Q: How does a binder grip a site that mixes hydrophobic side chains, exposed backbone and acidic groups? The target is a phage gp6-like head-tail connector protein from Sphingomonadales.

Target: MTHRTIITPAPPGPVALAETKDWLGLATTGEDALVERLLASAIEACEGFTGQMPLVQACEEVLPVSGGFRTLATCPVTALLGVEAIAADGTRSPLAPDDYAFELGTDGSARFRTIRPGSASRVAVRFTADMALDWAGLPSAIRHGIERLAAHGYRTRAGEESEANLPPTAVAALWRPWRRMRVA

Starting minibinder: SLDERVDTLARIFGLPEPTPDERRALEAMVRFRLEYGPLNGRLGALFLGFHLQDSDEETVSHQQARRQGRRALETATPEEVAEALALAERLRR

Computed backbone of the complex, before any changes:
């Protein structure tokens, strides 16, 4: 069973905020918090659609102990931060580098297996993942899609509760070239 | 800017006050990514292995980078090795 948690999120940053506010015609700071939340949601939607995490974040995936390689759900993985064994009671202890194998693929995938897990049944793998270290480093289509989706959310919110939605067709078209291909 | 990208990466790696060696390593990673792309290819793995070979840092990230570099070296051509060494030397400055 794989479970992914964000440990250190990356905010979209002041450039993303400014560009989105410009698109919306907002000149003051009164709605900055709302626009930032909409940008964060749009970044999550971008990851959901493309299968790739746009901005650098520290993440954790919990995996069952396995001697065979398993591919992490998060992509593209950029660095390993640490590995911990998880006991049945939830207690965590670091694994030494020789107790596991971790391999980064050229496509941004990462695969992991345990060698000496001790008595643990699960492991936590902590890592960074990203397409870019900051907003400016993202492909323009990724940035524009995120901004457009956030702006769409701003314009269509009327006090209704937010729900997961498919991105508008124009946004999906911008992101489609970065969508990871599923291998049969 | 370069400094802002390095500061972001340091925070994400859990290094709010990196040593000069740690900061140089982070800076080299950022510069590599800007000029060549992801560090997970053969050139990136060899580059990190050579770039970090003189570091005393024992973080998990350093250990993994060295391991990945050694694995890449097992099948590397002399041309790949020379390119990675030259790059590691250039970006160290």
């Amino acid at each position: 069973m794989t479970h992914r948690t964000i440990i250190t999120p990356a905010p979209p940053g002041p450039v993303a905020l400014a560009e989105t506010k410009d698109w919306l015609g907002l000149a003051t700071t009164g709605e900055d918090a709302l626009v930032e939340r909409l940008l964060a949601s749009a970044i999550e939607a971008c990851e959901g659609f493309t299968g790739q995490m746009p901005l650098v974040q520290a993440c954790e995936e919990v995996l069952p102990v396995s001697g065979g390689f398993r591919t992490l759900a998060t992509c593209p993985v950029t660095a390993l931060l640490g590995v911990e064994a998880i006991a049945a009671d939830g207690t965590r202890s670091p694994l030494a580098p020789d107790d596991y194998a971790f391999e980064l693929g050229t496509d941004g995938s990462a695969r992991f297996r345990t060698i000496r897990p001790g008595s643990a049944s699960r492991v936590a793998v902590r890592f960074t993942a990203d397409m870019a270290l900051d907003w400016a480093g993202l492909p323009s289509a990724i940035r524009h899609g995120i901004e457009r989706l956030a702006a769409h959310g701003y314009r269509t919110r009327a006090g209704e509760e937010s729900e997961a939605n498919l991105p508008p067709t124009a946004v999906a078209a911008l992101w489609r070239p970065w969508r990871r291909m599923r291998v049969a | 800017s370069l400094d802002e990208r390095v500061d972001t990466l340091a925070r994400i790696f859990g290094l709010p006050e990196p040593t000069p060696d740690e900061r140089r390593a982070l800076e080299a990673m950022v510069r590599f990514r800007l000029e060549y792309g992801p560090l997970n290819g053969r050139l990136g793995a060899l580059f990190l292995g050579f770039h970090l070979q003189d570091s005393d840092e024992e973080t998990v990230s350093h250990q993994q980078a060295r391991r990945q570099g050694r694995r890449a070296l097992e099948t590397a051509t002399p041309e790949e090795v020379a390119e990675a060494l030259a790059l590691a030397e250039r970006l160290r400055r």

A: The binder's Ile12, Phe13, Val30 and Val60 cover largely hydrophobic patches, its Asn40 and Gln64 hydrogen-bond to the target's backbone, and its arginines meet the acids. All structures and binding effects here are computed, and would take experiments to confirm.

Q: What happens with F13M, A45R and L87I?

A: There is a large predicted gain, and this candidate becomes the working design. In helix 3, Arg45 hydrogen-bonds to the backbone of the target's Leu104, where alanine made no lasting contact. In helix 1, Met13 keeps phenylalanine's contact with target Leu81 but gives up Ala79 and Thr128. Binder Ile87 stays off the interface, while Arg67 and Gln68 lose packing. The new bond plausibly helps, though no mutation is isolated.

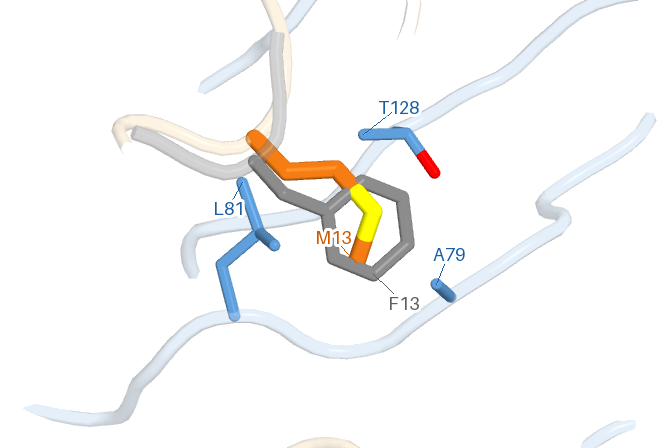
F13M is shown with the old side chain gray, the new one orange, and target Ala79, Leu81 and Thr128 blue. Here and below, any dashes link polar atoms that lie close in one sampled model; the text counts only contacts that most of the models share.

Q: What about I12T, R33H and V60I?

A: The modelled interface deteriorates sharply, with no reliable placement of the binder. In the working design, Ile12 lies against target Thr8 and Val56 through Ala58, Arg33 pairs with target Asp130, and Val60 covers target Leu80 through Gly82. Threonine offers less hydrophobic surface, histidine is short and mostly neutral, and isoleucine adds bulk; any of these could contribute.

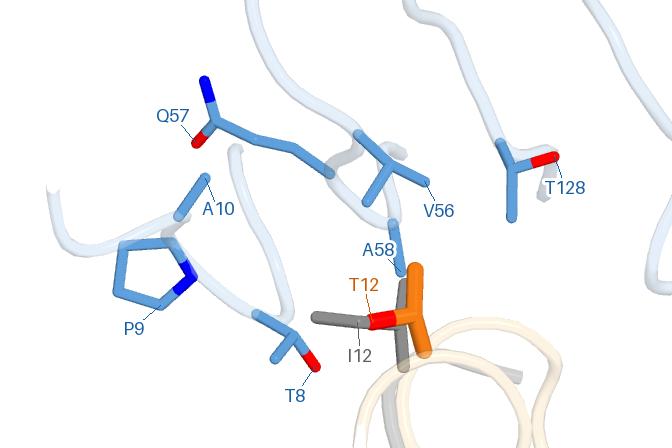
I12T appears near target Thr8, Val56, Gln57 and Ala58.

Q: And N40L with R71H?

A: The predicted effect is strongly negative, and the binder's position is again uncertain. Its loop residue Asn40 normally bonds to the backbone of target Gly105 and Thr106, which a leucine side chain cannot do. Histidine is also unlikely to preserve the salt bridge from Arg71, in helix 4, to target Glu103.

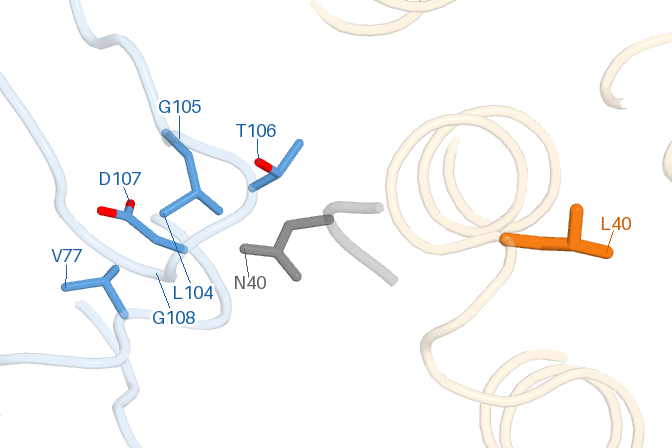
N40L is laid onto the earlier design's pose, beside target Leu104 through Gly108.

Q: How do R5K and Q68I fare?

A: They are predicted to destabilize the complex greatly. Their own contacts do not explain it: Lys5 retains the salt bridge to target Asp134, and Ile68 rests on target Leu104, which glutamine only grazed. The cost may lie elsewhere, as binder Ser61 and Gln64 lose their bonds to the backbone of target Leu80 and Phe102, respectively.

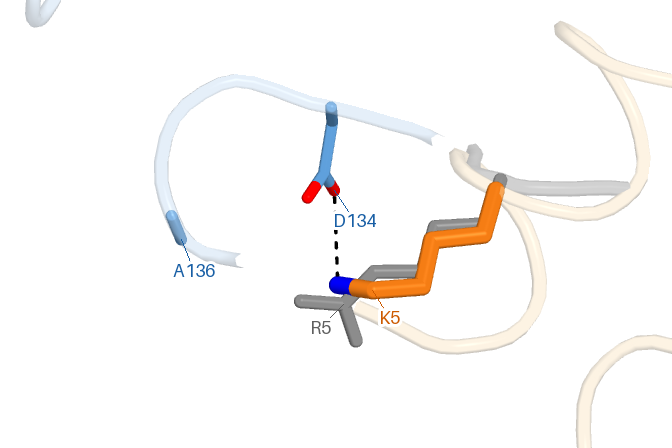
R5K is drawn with target Asp134 and Ala136.

Q: What comes of I12Q, S61P and Q64R?

A: A large predicted loss, without a dependable model of the complex. Glutamine puts a polar group in Ile12's mostly hydrophobic spot. In helix 4, proline lacks a backbone NH and could disrupt Ser61's bond to target Leu80, while arginine may not reproduce Gln64's bond to target Phe102.

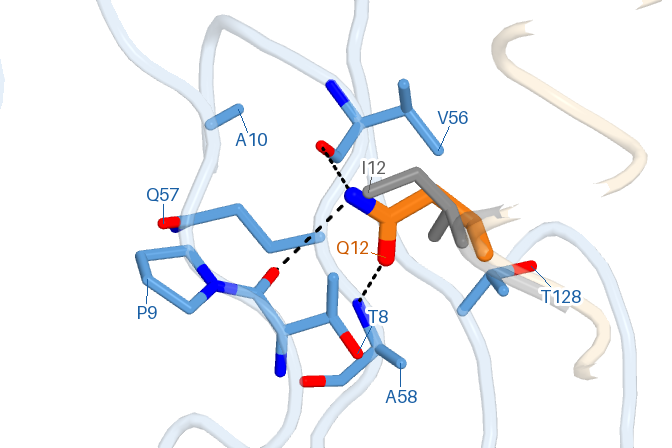
I12Q is shown among target Thr8, Val56, Gln57 and Ala58.

Q: And the candidate with N40P, L52P and Q68R?

A: These mutations are predicted to weaken binding severely, and no trustworthy arrangement emerges. Pro40 removes the amide facing the target's Gly105 and Thr106. Binder Leu52 had no lasting target contact, but proline there could distort helix 3. Gln68 only brushed target Leu104, and the role of its replacement is unclear.

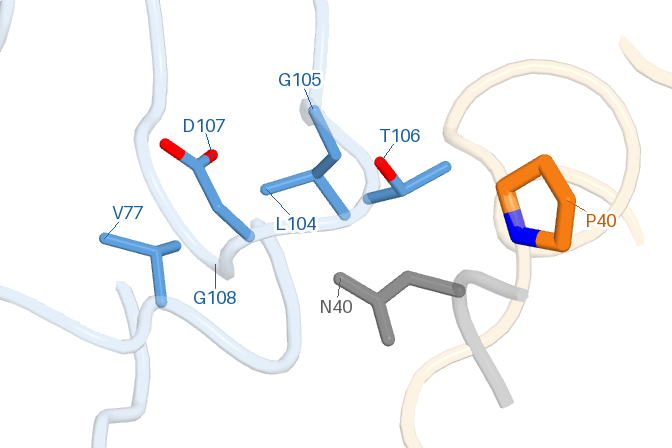
N40P appears beside target Val77 and Leu104 through Gly108.

Q: What do I12M and H51F do?

A: The modelled interface improves, and both join the working design. Met12 keeps isoleucine's contacts with target Thr8, Val56 and Gln57, and trades Ala58 for Ala10. Its flexible, unbranched chain may follow this surface better. Phe51, like the histidine it replaces, has no persistent target contact, but could act within the binder.

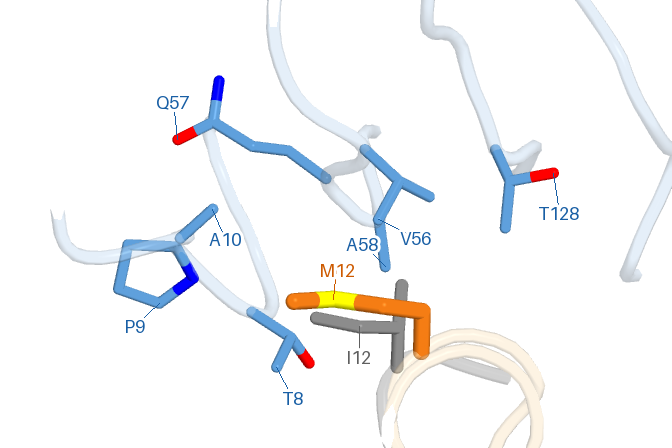
I12M is drawn with target Thr8, Ala10, Val56, Gln57 and Ala58.

Q: What about N40P paired with R71V?

A: The predicted loss is large. Pro40 touches target Gly108, but loses asparagine's packing on Leu104 and Thr106 and its backbone bonds to that target loop. Val71 also gives up the salt bridge to target Glu103, so this candidate alone cannot separate the causes.

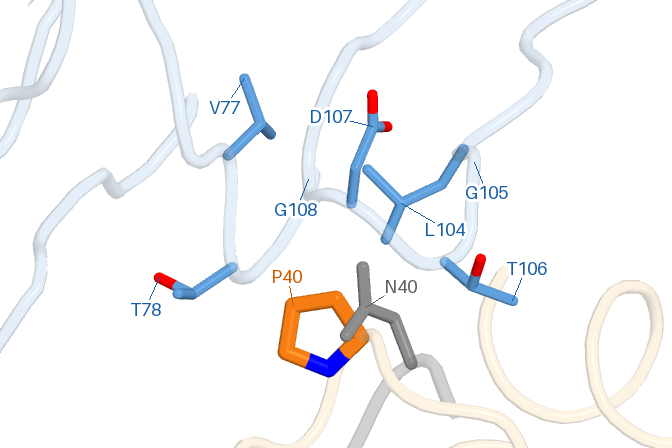
N40P is shown near target Val77, Thr78 and Leu104 through Gly108.

Q: And L9Y with R45E?

A: The pair is predicted to destabilize the complex. Tyr9, in helix 1, makes fuller contact with target Leu133 than leucine did, but Glu45 merely skims target Leu104. A charged glutamate cannot donate a hydrogen bond as arginine does, and may be repelled by this acidic region.

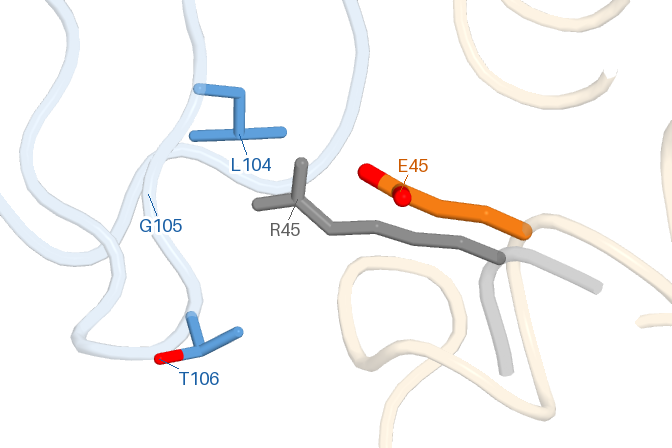
R45E appears beside target Leu104, Gly105 and Thr106.

Q: How about M13F and S61K?

A: The modelled interface deteriorates markedly. Phe13 regains target Ala79 and Thr128 alongside Leu81, but Lys61 loses serine's backbone bond to target Leu80, and binder Asn40 loses its hydrogen bonds too. Extra packing apparently fails to make up for them.

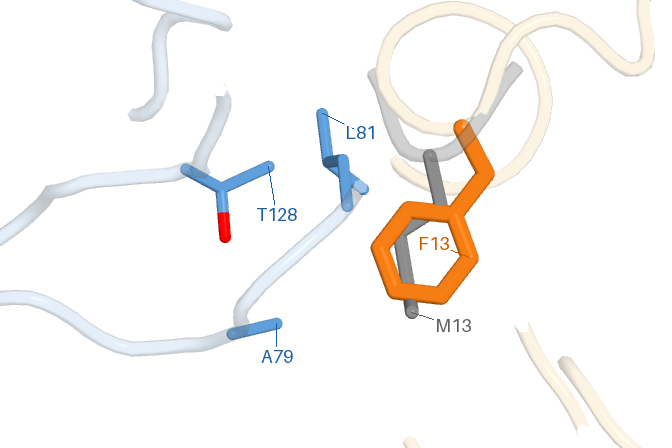
M13F is drawn with target Ala79, Leu81 and Thr128.

Q: What follows from R33K and N40V?

A: The predicted effect is negative. In helix 2, Lys33 preserves arginine's contacts with target Asp130 and Leu133. Val40 settles against target Thr78 and Leu104 without asparagine's hydrogen bonds. That seems the likelier cost, even though binder Arg45 gains a bond to target Gly105.

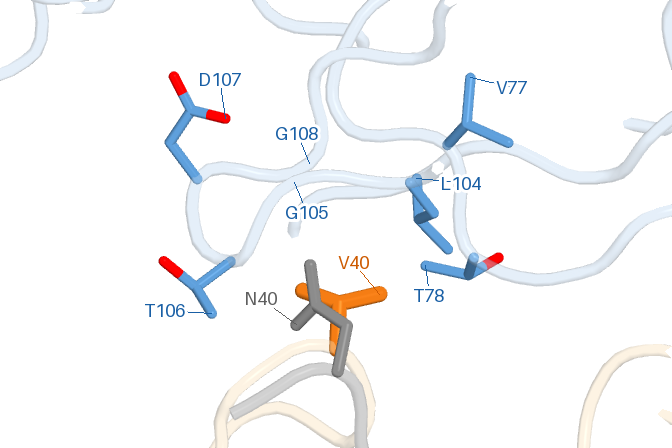
N40V is shown with target Thr78, Leu104, Gly105 and Thr106.

Q: And M13H with R71A?

A: Predicted binding is essentially unchanged, so the working design stays. His13 touches target Leu81 as methionine does, while Ala71 drops the salt bridge to target Glu103. Unless the mutations offset each other, that bridge contributes little.

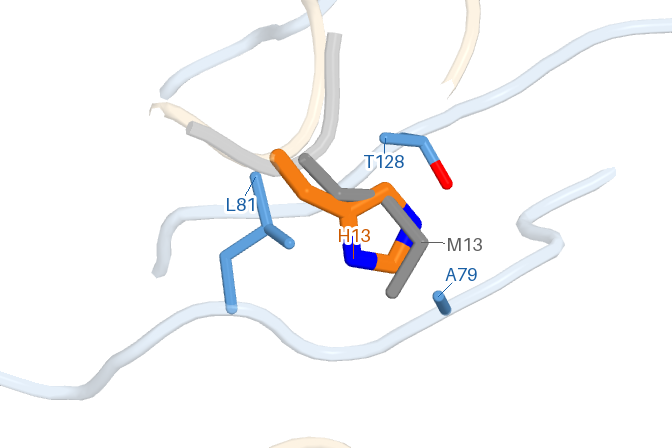
M13H appears near target Ala79, Leu81 and Thr128.

Q: What about T8G and R71G?

A: The predicted effect is about neutral, and neither is kept. The binder's Thr8 only grazed target Val56 and Leu133, and glycine loses that touch. The bridge to target Glu103 again disappears without evident cost, which points toward binder Asn40 in the earlier losses that changed both 40 and 71.

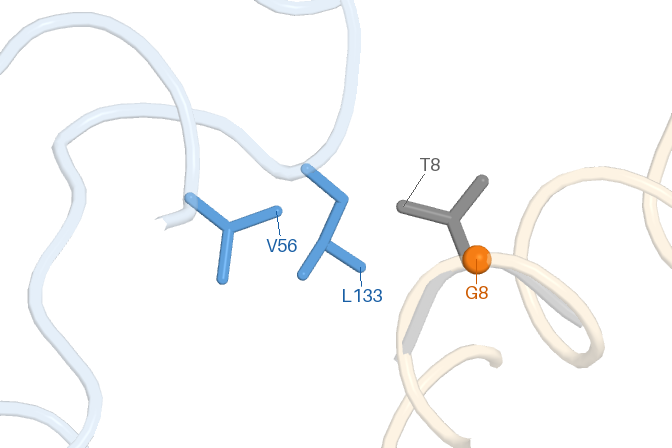
The binder's T8G is drawn with target Val56 and Leu133.

Q: How do M12F and R45Y fare?

A: They are predicted to weaken binding. Phe12 adds target Pro9 to methionine's contacts. Tyr45 lies along target Leu104 through Thr106, bonding to Gly105 instead of Leu104, whose backbone now bonds to binder Gln68. However, binder Asn40 loses its bonds to the loop, perhaps displaced by the tyrosine ring.

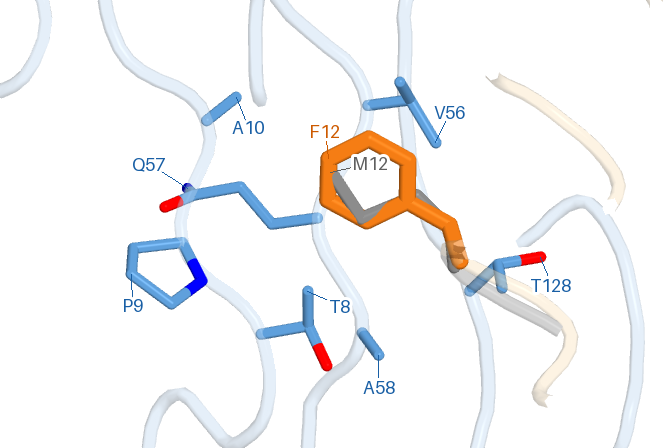
M12F is shown among target Thr8, Pro9, Ala10, Val56 and Gln57.

Q: And E57D with T77S?

A: The modelled interface holds level, and the working design is retained. Both are conservative changes in binder loops, with no lasting target contact before or after.

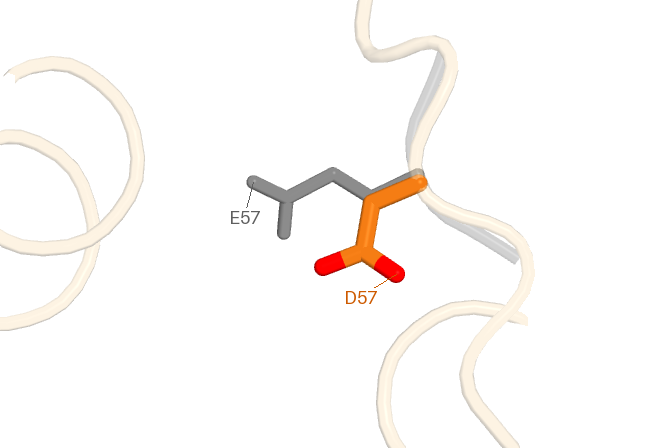
E57D is shown with no target residue close enough to draw.

Q: What do M12I and Q64H do?

A: They bring a predicted loss. Ile12 trades target Ala10 back for Ala58, while His64 keeps glutamine's packing and backbone bond at target Phe102. Binder Asn40 loses its bond to target Thr106, and binder Arg71 its salt bridge. This fits a preference for methionine at 12, though histidine may share the responsibility.

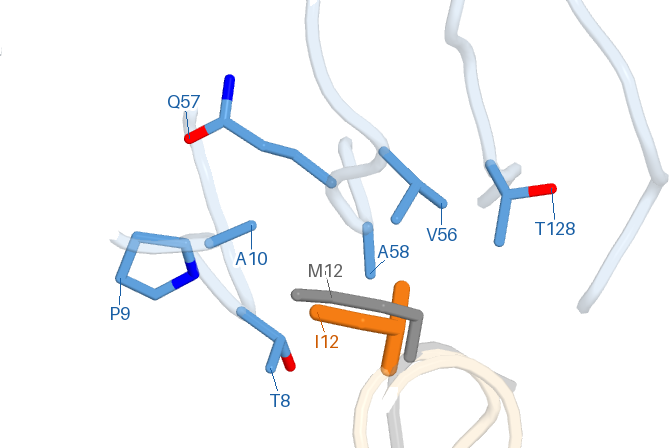
M12I appears with target Thr8, Ala10, Val56, Gln57 and Ala58.

Q: What about R45W, Q64I and R67A?

A: The predicted effect is strongly negative. The binder shifts: Trp45 meets target Phe102, Ile64 meets target Leu80, and Ala67 meets target Pro97, whereas arginine skimmed Phe102. The original backbone bonds from binder positions 45, 64 and 40 vanish, with Asn40 bonding to target Thr78 instead. Hydrophobic contact seems a poor substitute for them.

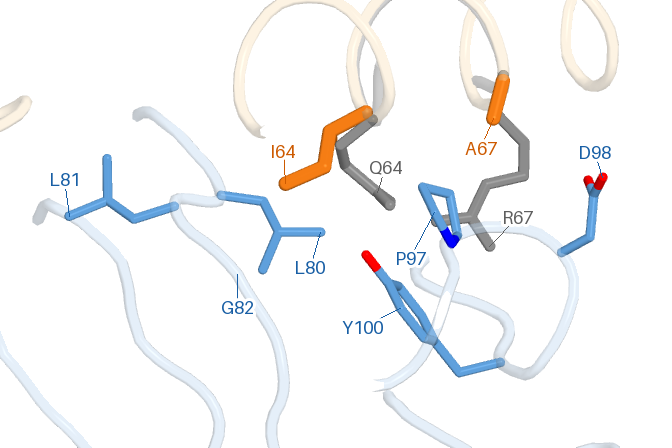
Q64I and R67A are shown with the old binder laid onto the new pose, near target Leu80, Leu81, Pro97 and Tyr100.

Q: Which design comes out best overall?

A: The one carrying I12M, F13M, A45R, H51F and L87I, a large predicted gain over the start, with a confidently modelled interface.

Its sequence: SLDERVDTLARMMGLPEPTPDERRALEAMVRFRLEYGPLNGRLGRLFLGFFLQDSDEETVSHQQARRQGRRALETATPEEVAEALAIAERLRR

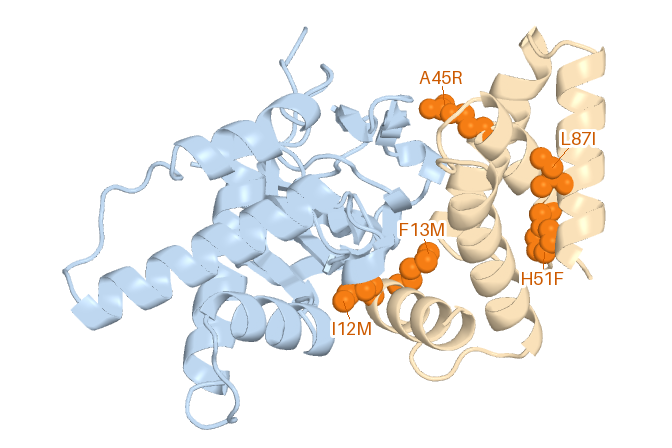
The whole complex shows the target in pale blue and the binder in pale orange, with side chains changed from the start as orange spheres.

Q: What does this target want from a binder?

A: The predictions favor hydrogen bonds to its exposed backbone: from binder Asn40 to target Gly105 and Thr106, Arg45 to target Leu104, Gln64 to target Phe102, and Ser61's backbone to target Leu80. That suggests a short amide at 40, a long donor at 45, a polar side chain at 64 and a small one at 61, although these mutations always came in groups.

Around them, the predictions favor flexible methionine at binder position 12, modest packing at 13, and the existing valines at 30 and 60. Positive side chains at binder positions 5 and 33 pair with target Asp134 and Asp130, whereas the charge at 71 looks dispensable. They disfavor helical prolines, polar residues at 12, an acid or aromatic ring at 45, and added packing that costs backbone hydrogen bonds.